# Editing a nanobody against beta-hydroxyacyl-ACP dehydratase

Target, beta-hydroxyacyl-ACP dehydratase from Buchnera aphidicola: MENFVTKNKKNIIKNDVLSLLPHKYPFIFIDKIIYCNNKNYIQTLKNVSLNDLFMHSHFVNNPIFPGVHILEVMSQSAYILLKKILLCDSTIFFPLVKIQNAIFKRCVYPGDQMIINTFLKFQRHGLFSFQSIVLIKSKVIAKALIFLMHKN

Starting nanobody, numbered sequentially rather than by an antibody scheme: EVQLVESGGGLVRAGGSLRLSCAASLRTDEFSQMTFGWFRQDPGKEREFVAAIPRIGGDTSYPDSVKGRFTISKDNARNAVYLQMNNLKPEDTAVYYCAVGAIFSRSAGDYDYWGQGTQVTVSS

This is the structural model for those sequences.
Amino acid sequence: MENFVTKNKKNIIKNDVLSLLPHKYPFIFIDKIIYCNNKNYIQTLKNVSLNDLFMHSHFVNNPIFPGVHILEVMSQSAYILLKKILLCDSTIFFPLVKIQNAIFKRCVYPGDQMIINTFLKFQRHGLFSFQSIVLIKSKVIAKALIFLMHKN
Amino acid sequence: EVQLVESGGGLVRAGGSLRLSCAASLRTDEFSQMTFGWFRQDPGKEREFVAAIPRIGGDTSYPDSVKGRFTISKDNARNAVYLQMNNLKPEDTAVYYCAVGAIFSRSAGDYDYWGQGTQVTVSS
């Protein structure tokens, strides 16, 4: 594990979040790739700030990071994993086409750090299925199945 | 709010073996998502990394000082982590701590919760 990280230091800039996601700032939620095995698993990080909540206009007197934005965090993590698996150029696009079995166990607040574990489950006919699980302080706070599809 | 309880420490002669256990107060579905580590500490010193096991099947990690002698393992069904320590040396004497986090790491700062520790003493 540590040798993989050391061996790939020079390649980190090439594979950073900004170069792998089609989104533009500030709609990129993923802050960092912690680990990726380039086959079927990625771990990413999102720090939740008060500015995230203001930009998305959610509950003013109870600032909670919305569940739909947690799903977007999961989707962006899956997208990054898919780009790393396929090593395709930035013009190839994989829109989110389906979400299944979304469960939100705990609220997410400003100051929380989300760790997102995302696993490729299967692929067929350009459809890619991912299990995504979100943790805060070693507790599962959300999970869902994320489906991305190849589009020219 | 996660509690970790180490057990299995004690006194052993050099060359002997011990098996440490760490019980975690996590649900089985949470436990299966976690990275666990073992650290050890002499009085007055910083905690030293001993072993880590990632959430999903990858290489476990050890420093050169224990590599080949110590083995970390994880039993998701029992919510327990183990450290098998073989060919123990007097310099292995320390308080051993179990730790849990979401990130696979050799760094103590990446772990969220810690046990109270169990004493291991290796006599000459």
């Amino acid at each position: 594990m540590e040798n993989f990280v050391t061996k790939n230091k020079k390649n980190i800039i090439k594979n950073d979040v900004l170069s792998l996601l089609p989104h533009k700032y500030p709609f990129i939620f993923i802050d960092k790739i912690i680990y990726c095995n380039n086959k079927n698993y990625i771990q990413t990080l999102k720090n939740v700030s008060l500015n995230d909540l203001f930009m998305h206009s959610h509950f003013v007197n109870n600032p909670i990071f919305p569940g739909v934005h947690i799903l977007e965090v999961m989707s962006q993590s899956a997208y990054i994993l898919l780009k790393k698996i396929l090593l395709c150029d930035s013009t190839i696009f994989f829109p989110l086409v389906k979400i299944q079995n979304a469960i939100f166990k705990r609220c997410v607040y400003p100051g929380d750090q989300m760790i997102i574990n995302t696993f490729l489950k299967f692929q067929r006919h350009g459809l890619f299925s991912f299990q995504s699980i979100v943790l805060i302080k070693s507790k599962v706070i959300a999970k869902a199945l994320i489906f991305l599809m190849h589009k020219n | 709010e996660v509690q970790l309880v180490e057990s299995g420490g004690g006194l052993v002669r050099a060359g002997g073996s011990l098996r440490l256990s760490c019980a975690a107060s996590l649900r089985t579905d949470e436990f299966s998502q976690m990275t666990f580590g073992w650290f050890r500490q002499d009085p007055g010193k910083e905690r030293e990394f001993v072993a880590a096991i990632p959430r999903i099947g990858g290489d476990t990690s050890y420093p050169d000082s224990v590599k080949g002698r110590f083995t970390i393992s994880k039993d998701n069904a029992r919510n327990a982590v183990y450290l098998q320590m073989n060919n123990l040396k007097p310099e292995d004497t320390a308080v051993y701590y179990c730790a849990v986090g979401a990130i696979f790491s050799r760094s103590a700062g990446d772990y969220d919760y810690w046990g109270q520790g169990t004493q291991v003493t290796v006599s000459s």

All structures and outcomes here come from computation, not measurement.

## Round 1: Val100Ala, Gly101Ile

Problem: How do Val100Ala and Gly101Ile in the binder's CDR3 affect the starting design?

Solution: Predicted affinity falls sharply. Both original residues only graze target Ser138, and the variant cannot be reliably placed. Replacing glycine may strain the loop, but neither edit is tested alone. The starting design remains the parent sequence, the best so far.

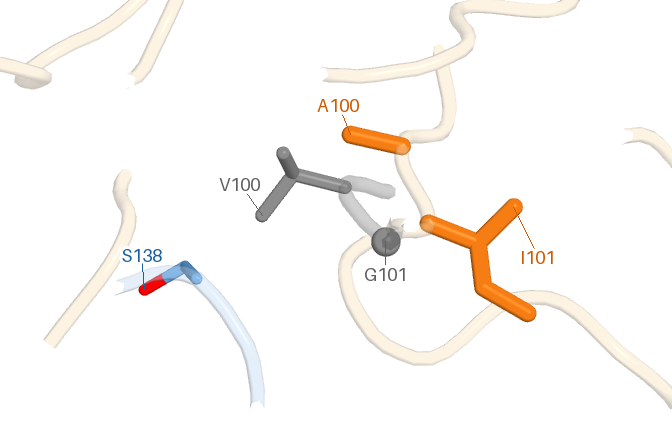
Val100Ala and Gly101Ile near Ser138, with old side chains gray, new ones orange and target residues blue. Only one of the repeated predictions is pictured each time, with dashes for its possible hydrogen bonds; only those that persist from model to model count as bonds in the text.

## Round 2: Asp29Asn, Arg106Asp

Problem: What follows from Asp29Asn in CDR1 with Arg106Asp in CDR3?

Solution: The pair is computed to be strongly unfavorable and is dropped. Binder Asp29 forms salt bridges with target Lys105 and Lys143, which neutral asparagine cannot do. That may explain the lack of a dependable pose, though binder Arg106, without steady target contact, could matter indirectly.

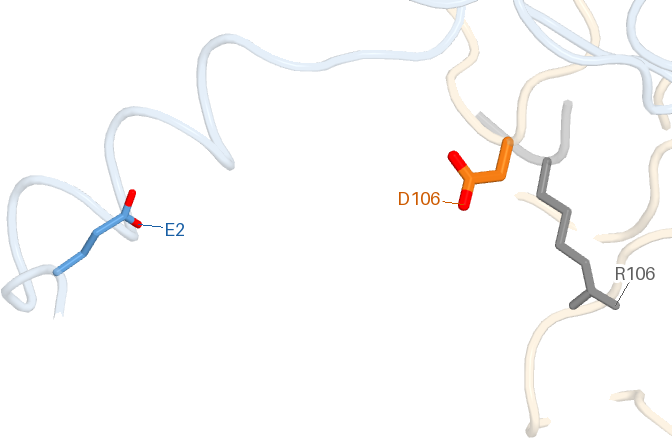
Arg106Asp with target Glu2.

## Round 3: Ile56Val, Ile103Arg

Problem: How does the binder fare with Ile56Val in CDR2 and Ile103Arg in CDR3?

Solution: Predicted affinity rises, and both edits enter the parent sequence. Val56 gives up isoleucine's packing against target Tyr41 and Phe119. Arg103 keeps target Ile34, loses Ile115 and approaches the like-charged Lys32.

The gain may therefore arise elsewhere. Binder Gln33 adds a backbone hydrogen bond to target Asn117, and binder Ala102 and Phe104 meet target Leu135 and Tyr35 respectively, although binder Tyr113 loses its hydrogen bond to target Lys137.

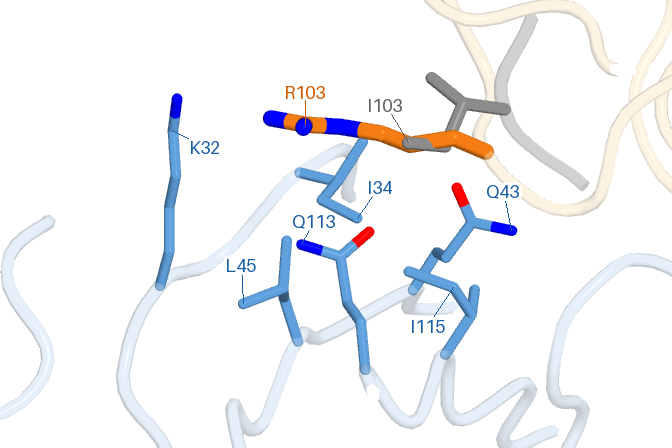
Ile103Arg among target Lys32, Ile34 and Ile115.

## Round 4: Asp59Trp

Problem: What does Asp59Trp do in CDR2?

Solution: Predicted affinity falls steeply, so Asp59 stays. It hydrogen-bonds to target Tyr35 and rests against it. Bulky tryptophan probably cannot reproduce this compact polar fit, and the variant's placement is uncertain.

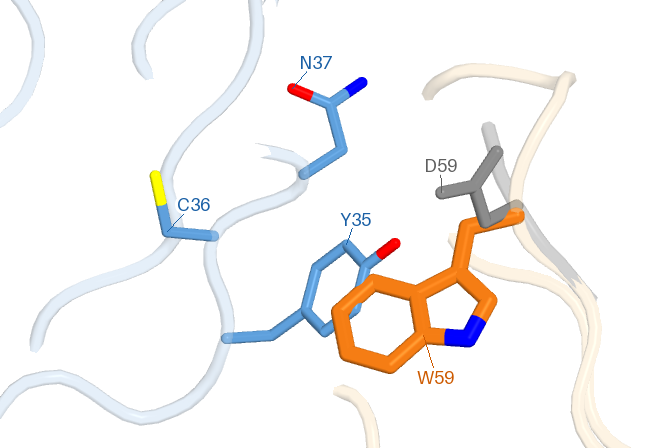
Asp59Trp, laid onto the earlier pose, beside target Tyr35, Cys36 and Asn37.

## Round 5: Leu26Ile, Asp112Asn

Problem: What is the effect of Leu26Ile in CDR1 with Asp112Asn in CDR3?

Solution: These edits are computed to be unfavorable and are discarded. Binder residue 26 brushes target Ser138 either way. Asn112 preserves aspartate's hydrogen bond to that serine and adds packing against target Lys137. The contacts do not explain the decline, though losing negative charge near a lysine might.

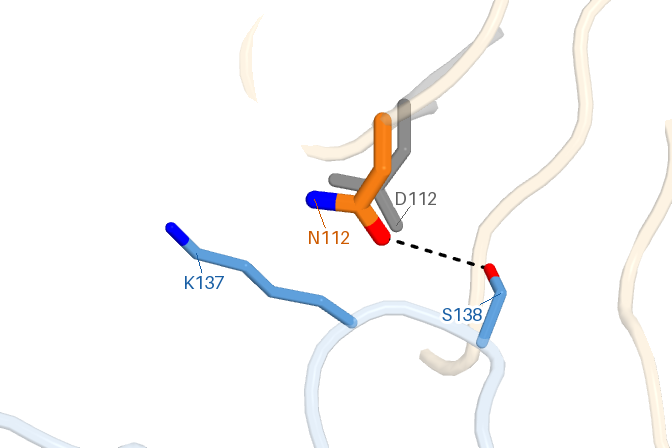
Asp112Asn with target Lys137 and Ser138.

## Round 6: Asp112Tyr

Problem: What happens with Asp112Tyr alone?

Solution: A large fall in predicted affinity leaves the parent sequence unchanged. Binder Asp112 hydrogen-bonds to target Ser138, whereas the tyrosine variant finds no reliable pose. The ring may be too large beside this target loop.

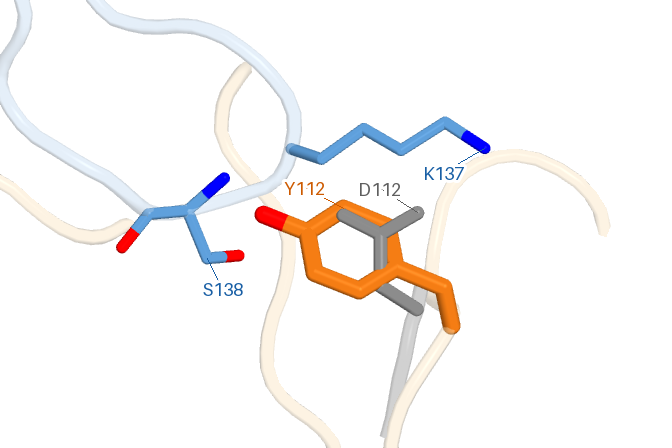
Asp112Tyr, laid onto the earlier pose, near target Lys137 and Ser138.

## Round 7: Pro54Tyr, Phe104Gln

Problem: How do Pro54Tyr in CDR2 and Phe104Gln in CDR3 perform?

Solution: Predicted affinity falls, and neither is kept. Like proline, Tyr54 makes no lasting target contact. Gln104 retains the backbone hydrogen bond to target Gln43 and the packing against Tyr35, but may suit that ring less well than phenylalanine does.

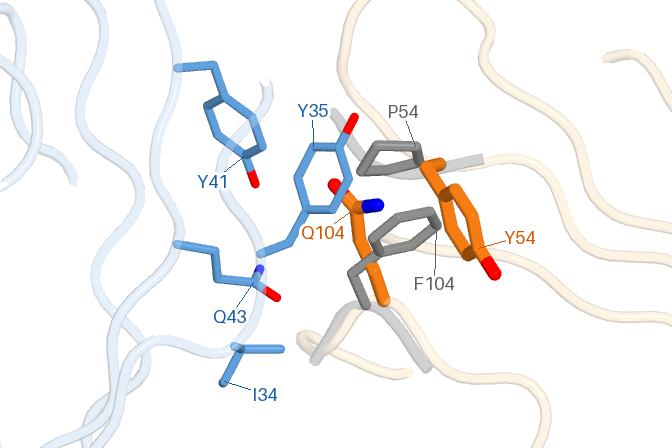
Phe104Gln and Pro54Tyr with target Ile34, Tyr35, Tyr41 and Gln43.

## Round 8: Pro54Phe, Ala102Arg

Problem: What comes of pairing Pro54Phe with Ala102Arg in CDR3?

Solution: The combination is computed to be highly unfavorable and is rejected. Binder Ala102 nestles against target Ile115 and Leu135 while its backbone hydrogen-bonds to Gln43. A long, charged arginine plausibly disrupts this hydrophobic fit, but without a trustworthy pose Phe54 remains a suspect too.

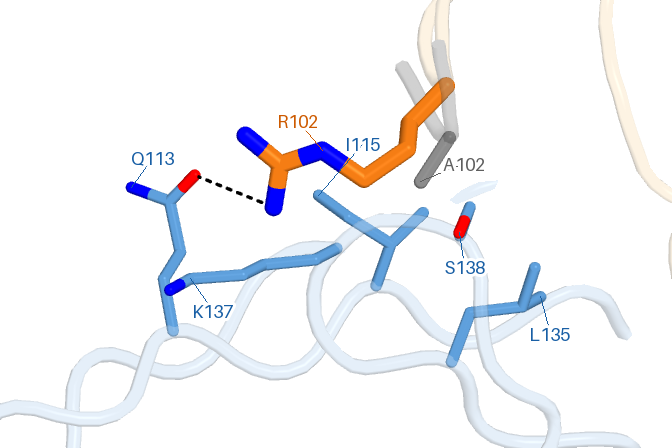
Ala102Arg near target Ile115, Leu135, Lys137 and Ser138.

## Round 9: Phe104Trp, Tyr113Pro

Problem: How does CDR3 respond to Phe104Trp and Tyr113Pro?

Solution: Predicted affinity falls, so the parent sequence stands. Trp104 maintains phenylalanine's contacts with target Tyr35 and Gln43, while Pro113 only skims the target Ser138 that tyrosine lies against. Lost packing or a constrained backbone may outweigh the contacts that binder residues 102 and 103 gain.

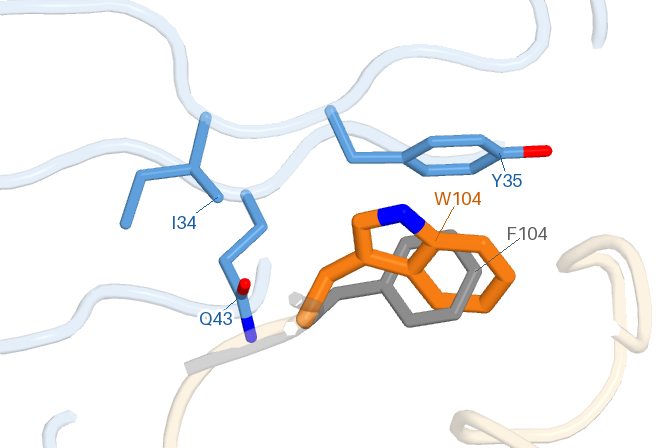
Phe104Trp with target Ile34, Tyr35 and Gln43.

## Round 10: Ala102Val, Asp112Phe

Problem: What do Ala102Val and Asp112Phe do together?

Solution: Predicted affinity falls a long way, and both are set aside. No convincing pose emerges. Branched valine may crowd target Ile115 and Leu135, and phenylalanine lacks the side-chain group to hydrogen-bond with target Ser138. Either could be responsible.

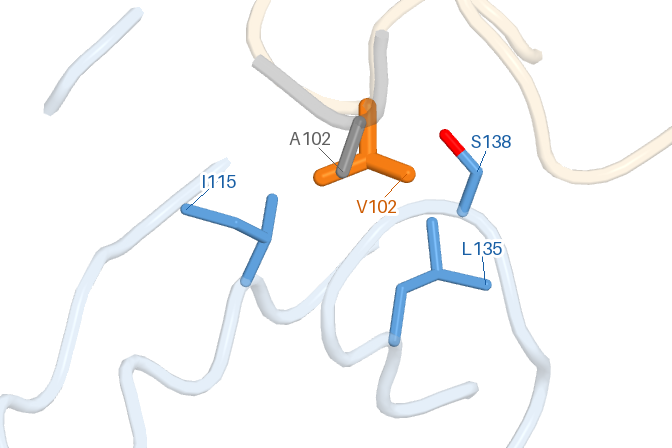
Ala102Val, laid onto the earlier pose, with target Ile115, Leu135 and Ser138.

## Round 11: Pro54Ile

Problem: What does Pro54Ile do on its own?

Solution: Predicted affinity rises sharply, and Ile54 joins the parent sequence. Where proline makes no steady contact, isoleucine packs against target Tyr35 and Tyr41, and binder Asp59 gains a hydrogen bond to target Asn37. A branched aliphatic side chain apparently fits these rings in a way that Tyr54 does not.

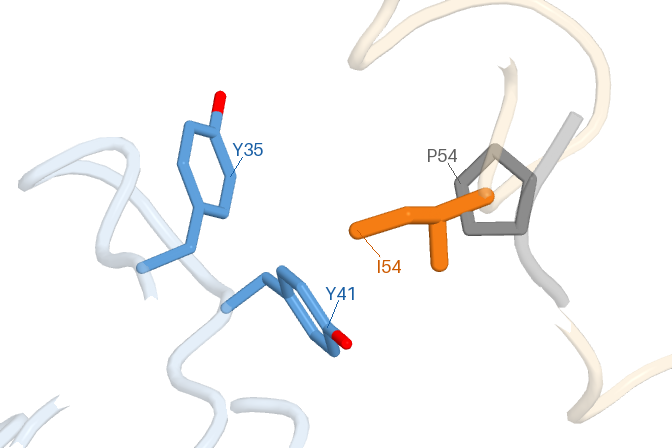
Pro54Ile with target Tyr35 and Tyr41.

## Round 12: Asp29Glu, Gln33Glu

Problem: What results from Asp29Glu and Gln33Glu in CDR1?

Solution: The pair is computed to be favorable and is carried forward. In the parent sequence, Asp29 pairs only with target Lys105; the longer Glu29 also reaches Lys143 and packs against Val140. Binder Glu30 regains a hydrogen bond to the backbone of that valine.

Glu33 keeps glutamine's hydrogen bonds to target Asn117 and its packing with Ile133 and Leu135. Extra reach and negative charge near the lysines probably help, but the edits' contributions cannot be separated.

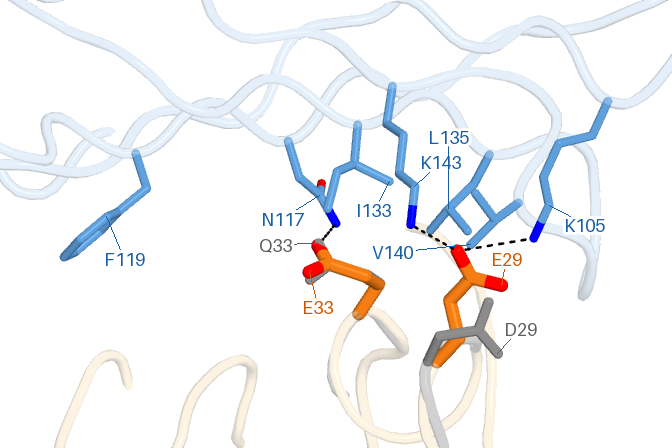
Gln33Glu and Asp29Glu with target Lys105, Asn117, Ile133, Leu135, Val140 and Lys143.

## Round 13: Leu26Met, Arg103Tyr

Problem: How does the design fare with Leu26Met and Arg103Tyr?

Solution: Predicted affinity falls, and the edits are dropped. Tyr103 removes the like-charge approach to target Lys32 and packs against Ile115 as well as Ile34. However, binder Ala102 loses target Ile115, and Met26 loses leucine's faint touch on target Ser138. Tyrosine may displace its neighbor's packing, though the cause is unclear.

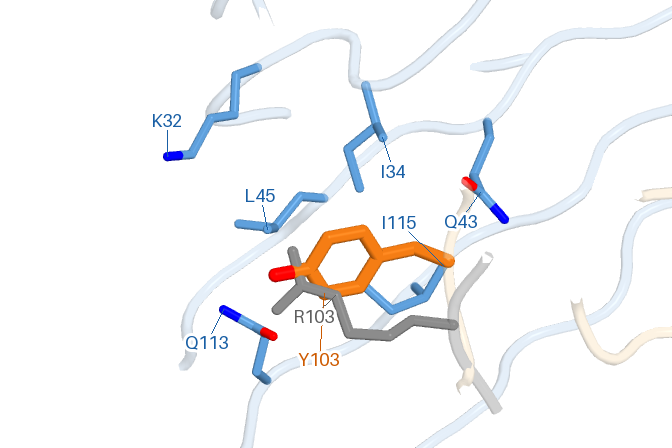
Arg103Tyr among target Lys32, Ile34 and Ile115.

## Round 14: Arg55Ile

Problem: What is the consequence of Arg55Ile in CDR2?

Solution: This edit is computed to be unfavorable, so Arg55 remains. Its long side chain lies against target Tyr41 and Phe119, which the shorter isoleucine seemingly cannot reach. Binder Val56 takes over those contacts, but binder Glu29 and Glu30 lose interactions around target Lys139 and Val140.

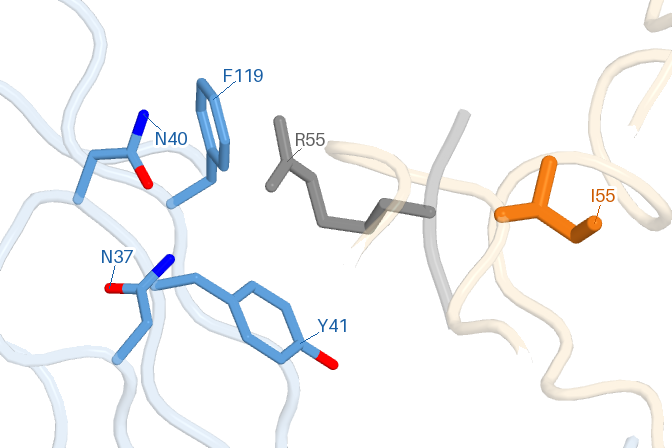
Arg55Ile with target Asn37, Asn40, Tyr41 and Phe119.

## Round 15: Thr35Asn

Problem: What does Thr35Asn in the binder's CDR1 change?

Solution: Predicted affinity falls heavily, and threonine is retained. Either residue has only marginal contact with target Gln43, which does not explain the drop. Binder Met34 loses target Leu135 and binder Asp59 loses its hydrogen bond to target Asn37, suggesting that threonine helps position the binding loops.

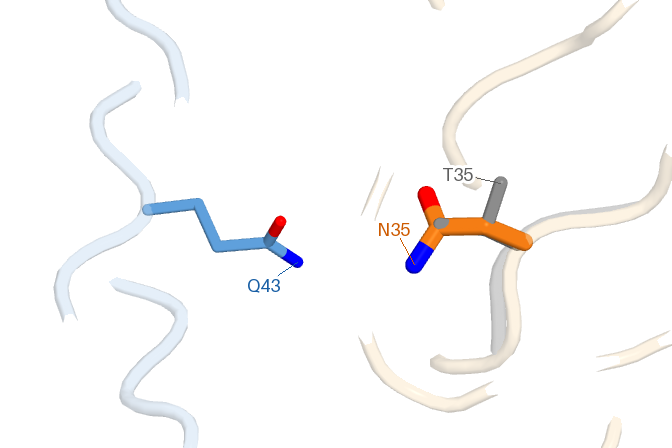
Thr35Asn near target Gln43.

## Round 16: Ile54Arg, Ala102Gln

Problem: How do Ile54Arg and Ala102Gln compare with the parent sequence?

Solution: They are computed to be strongly unfavorable and are not adopted. Arg54 keeps target Tyr35 but loses Tyr41. Gln102 trades target Leu135 for packing and hydrogen bonds at Lys137 and Ser138. The binder shifts, and its Glu29 and Glu30 lose contacts around target Val140. The new polar bonds seem insufficient to repay the lost fit.

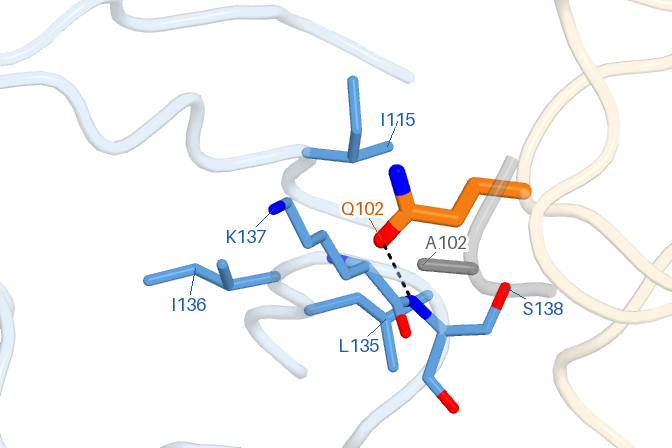
Ala102Gln with target Ile115, Leu135, Lys137 and Ser138.

## Round 17: Asp59Trp, Phe104Leu

Problem: What happens when Asp59Trp accompanies Phe104Leu?

Solution: Predicted affinity falls greatly, and the parent sequence is kept. In a shifted pose, Trp59 packs against target Tyr41 and Phe119, abandoning aspartate's hydrogen bonds to Tyr35 and Asn37. Leu104 also loses target Tyr35. New salt bridges from binder Glu30 to target Lys105 and Arg106 evidently do not compensate. Round 4 suggests that tryptophan could account for much of the loss.

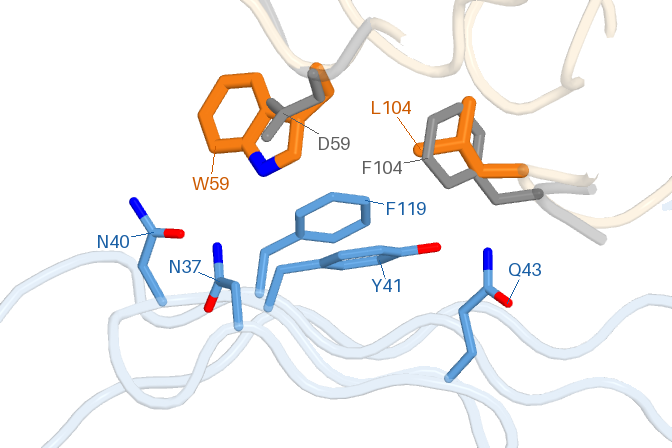
Asp59Trp and Phe104Leu, with the old binder laid onto the new pose, near target Asn37, Tyr41, Gln43 and Phe119.

## What the target wants from a binder

The best design comes from round 12 and carries Asp29Glu, Gln33Glu, Pro54Ile, Ile56Val and Ile103Arg. Its interface is modelled with confidence, and its predicted affinity is far above that of the start.

Final sequence: EVQLVESGGGLVRAGGSLRLSCAASLRTEEFSEMTFGWFRQDPGKEREFVAAIIRVGGDTSYPDSVKGRFTISKDNARNAVYLQMNNLKPEDTAVYYCAVGARFSRSAGDYDYWGQGTQVTVSS

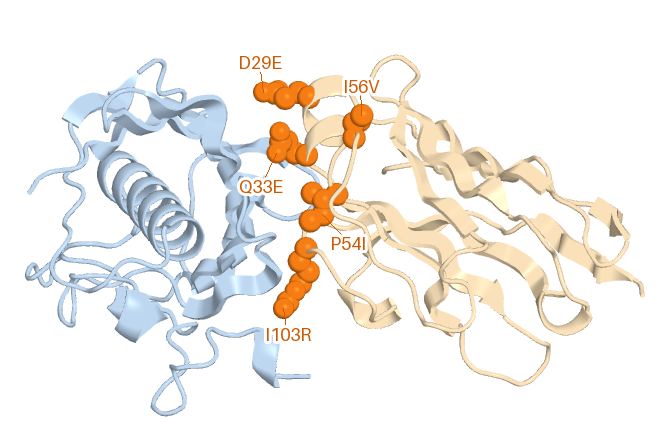
The final complex, with the target pale blue, the binder pale orange and side chains that differ from the start as orange spheres.

In CDR1, the predictions favor acidic side chains: Glu29 reaching target Lys105 and Lys143, Glu30 beside Lys139 and Val140, and Glu33 bonding to Asn117. Binder Met34 supplies hydrophobic packing on target Leu135, with binder Thr35 apparently giving support.

In CDR2, they favor branched, hydrophobic Ile54 against target Tyr35 and Tyr41, long Arg55 against Tyr41 and Phe119, and compact, polar Asp59 bonding to Tyr35 and Asn37.

In CDR3, they favor small Ala102 against target Ile115 and Leu135, Arg103 against Ile34, and aromatic Phe104 against Tyr35, with backbone hydrogen bonds from binder positions 102 and 104 to target Gln43. The evidence for these side chains comes only from paired edits.

The predictions argue against bulky rings at binder positions 59 and 112, isoleucine at 55 and asparagine at 35, and more tentatively against enlarging 102 or neutralizing 29. Added contacts tend not to pay when they displace existing ones.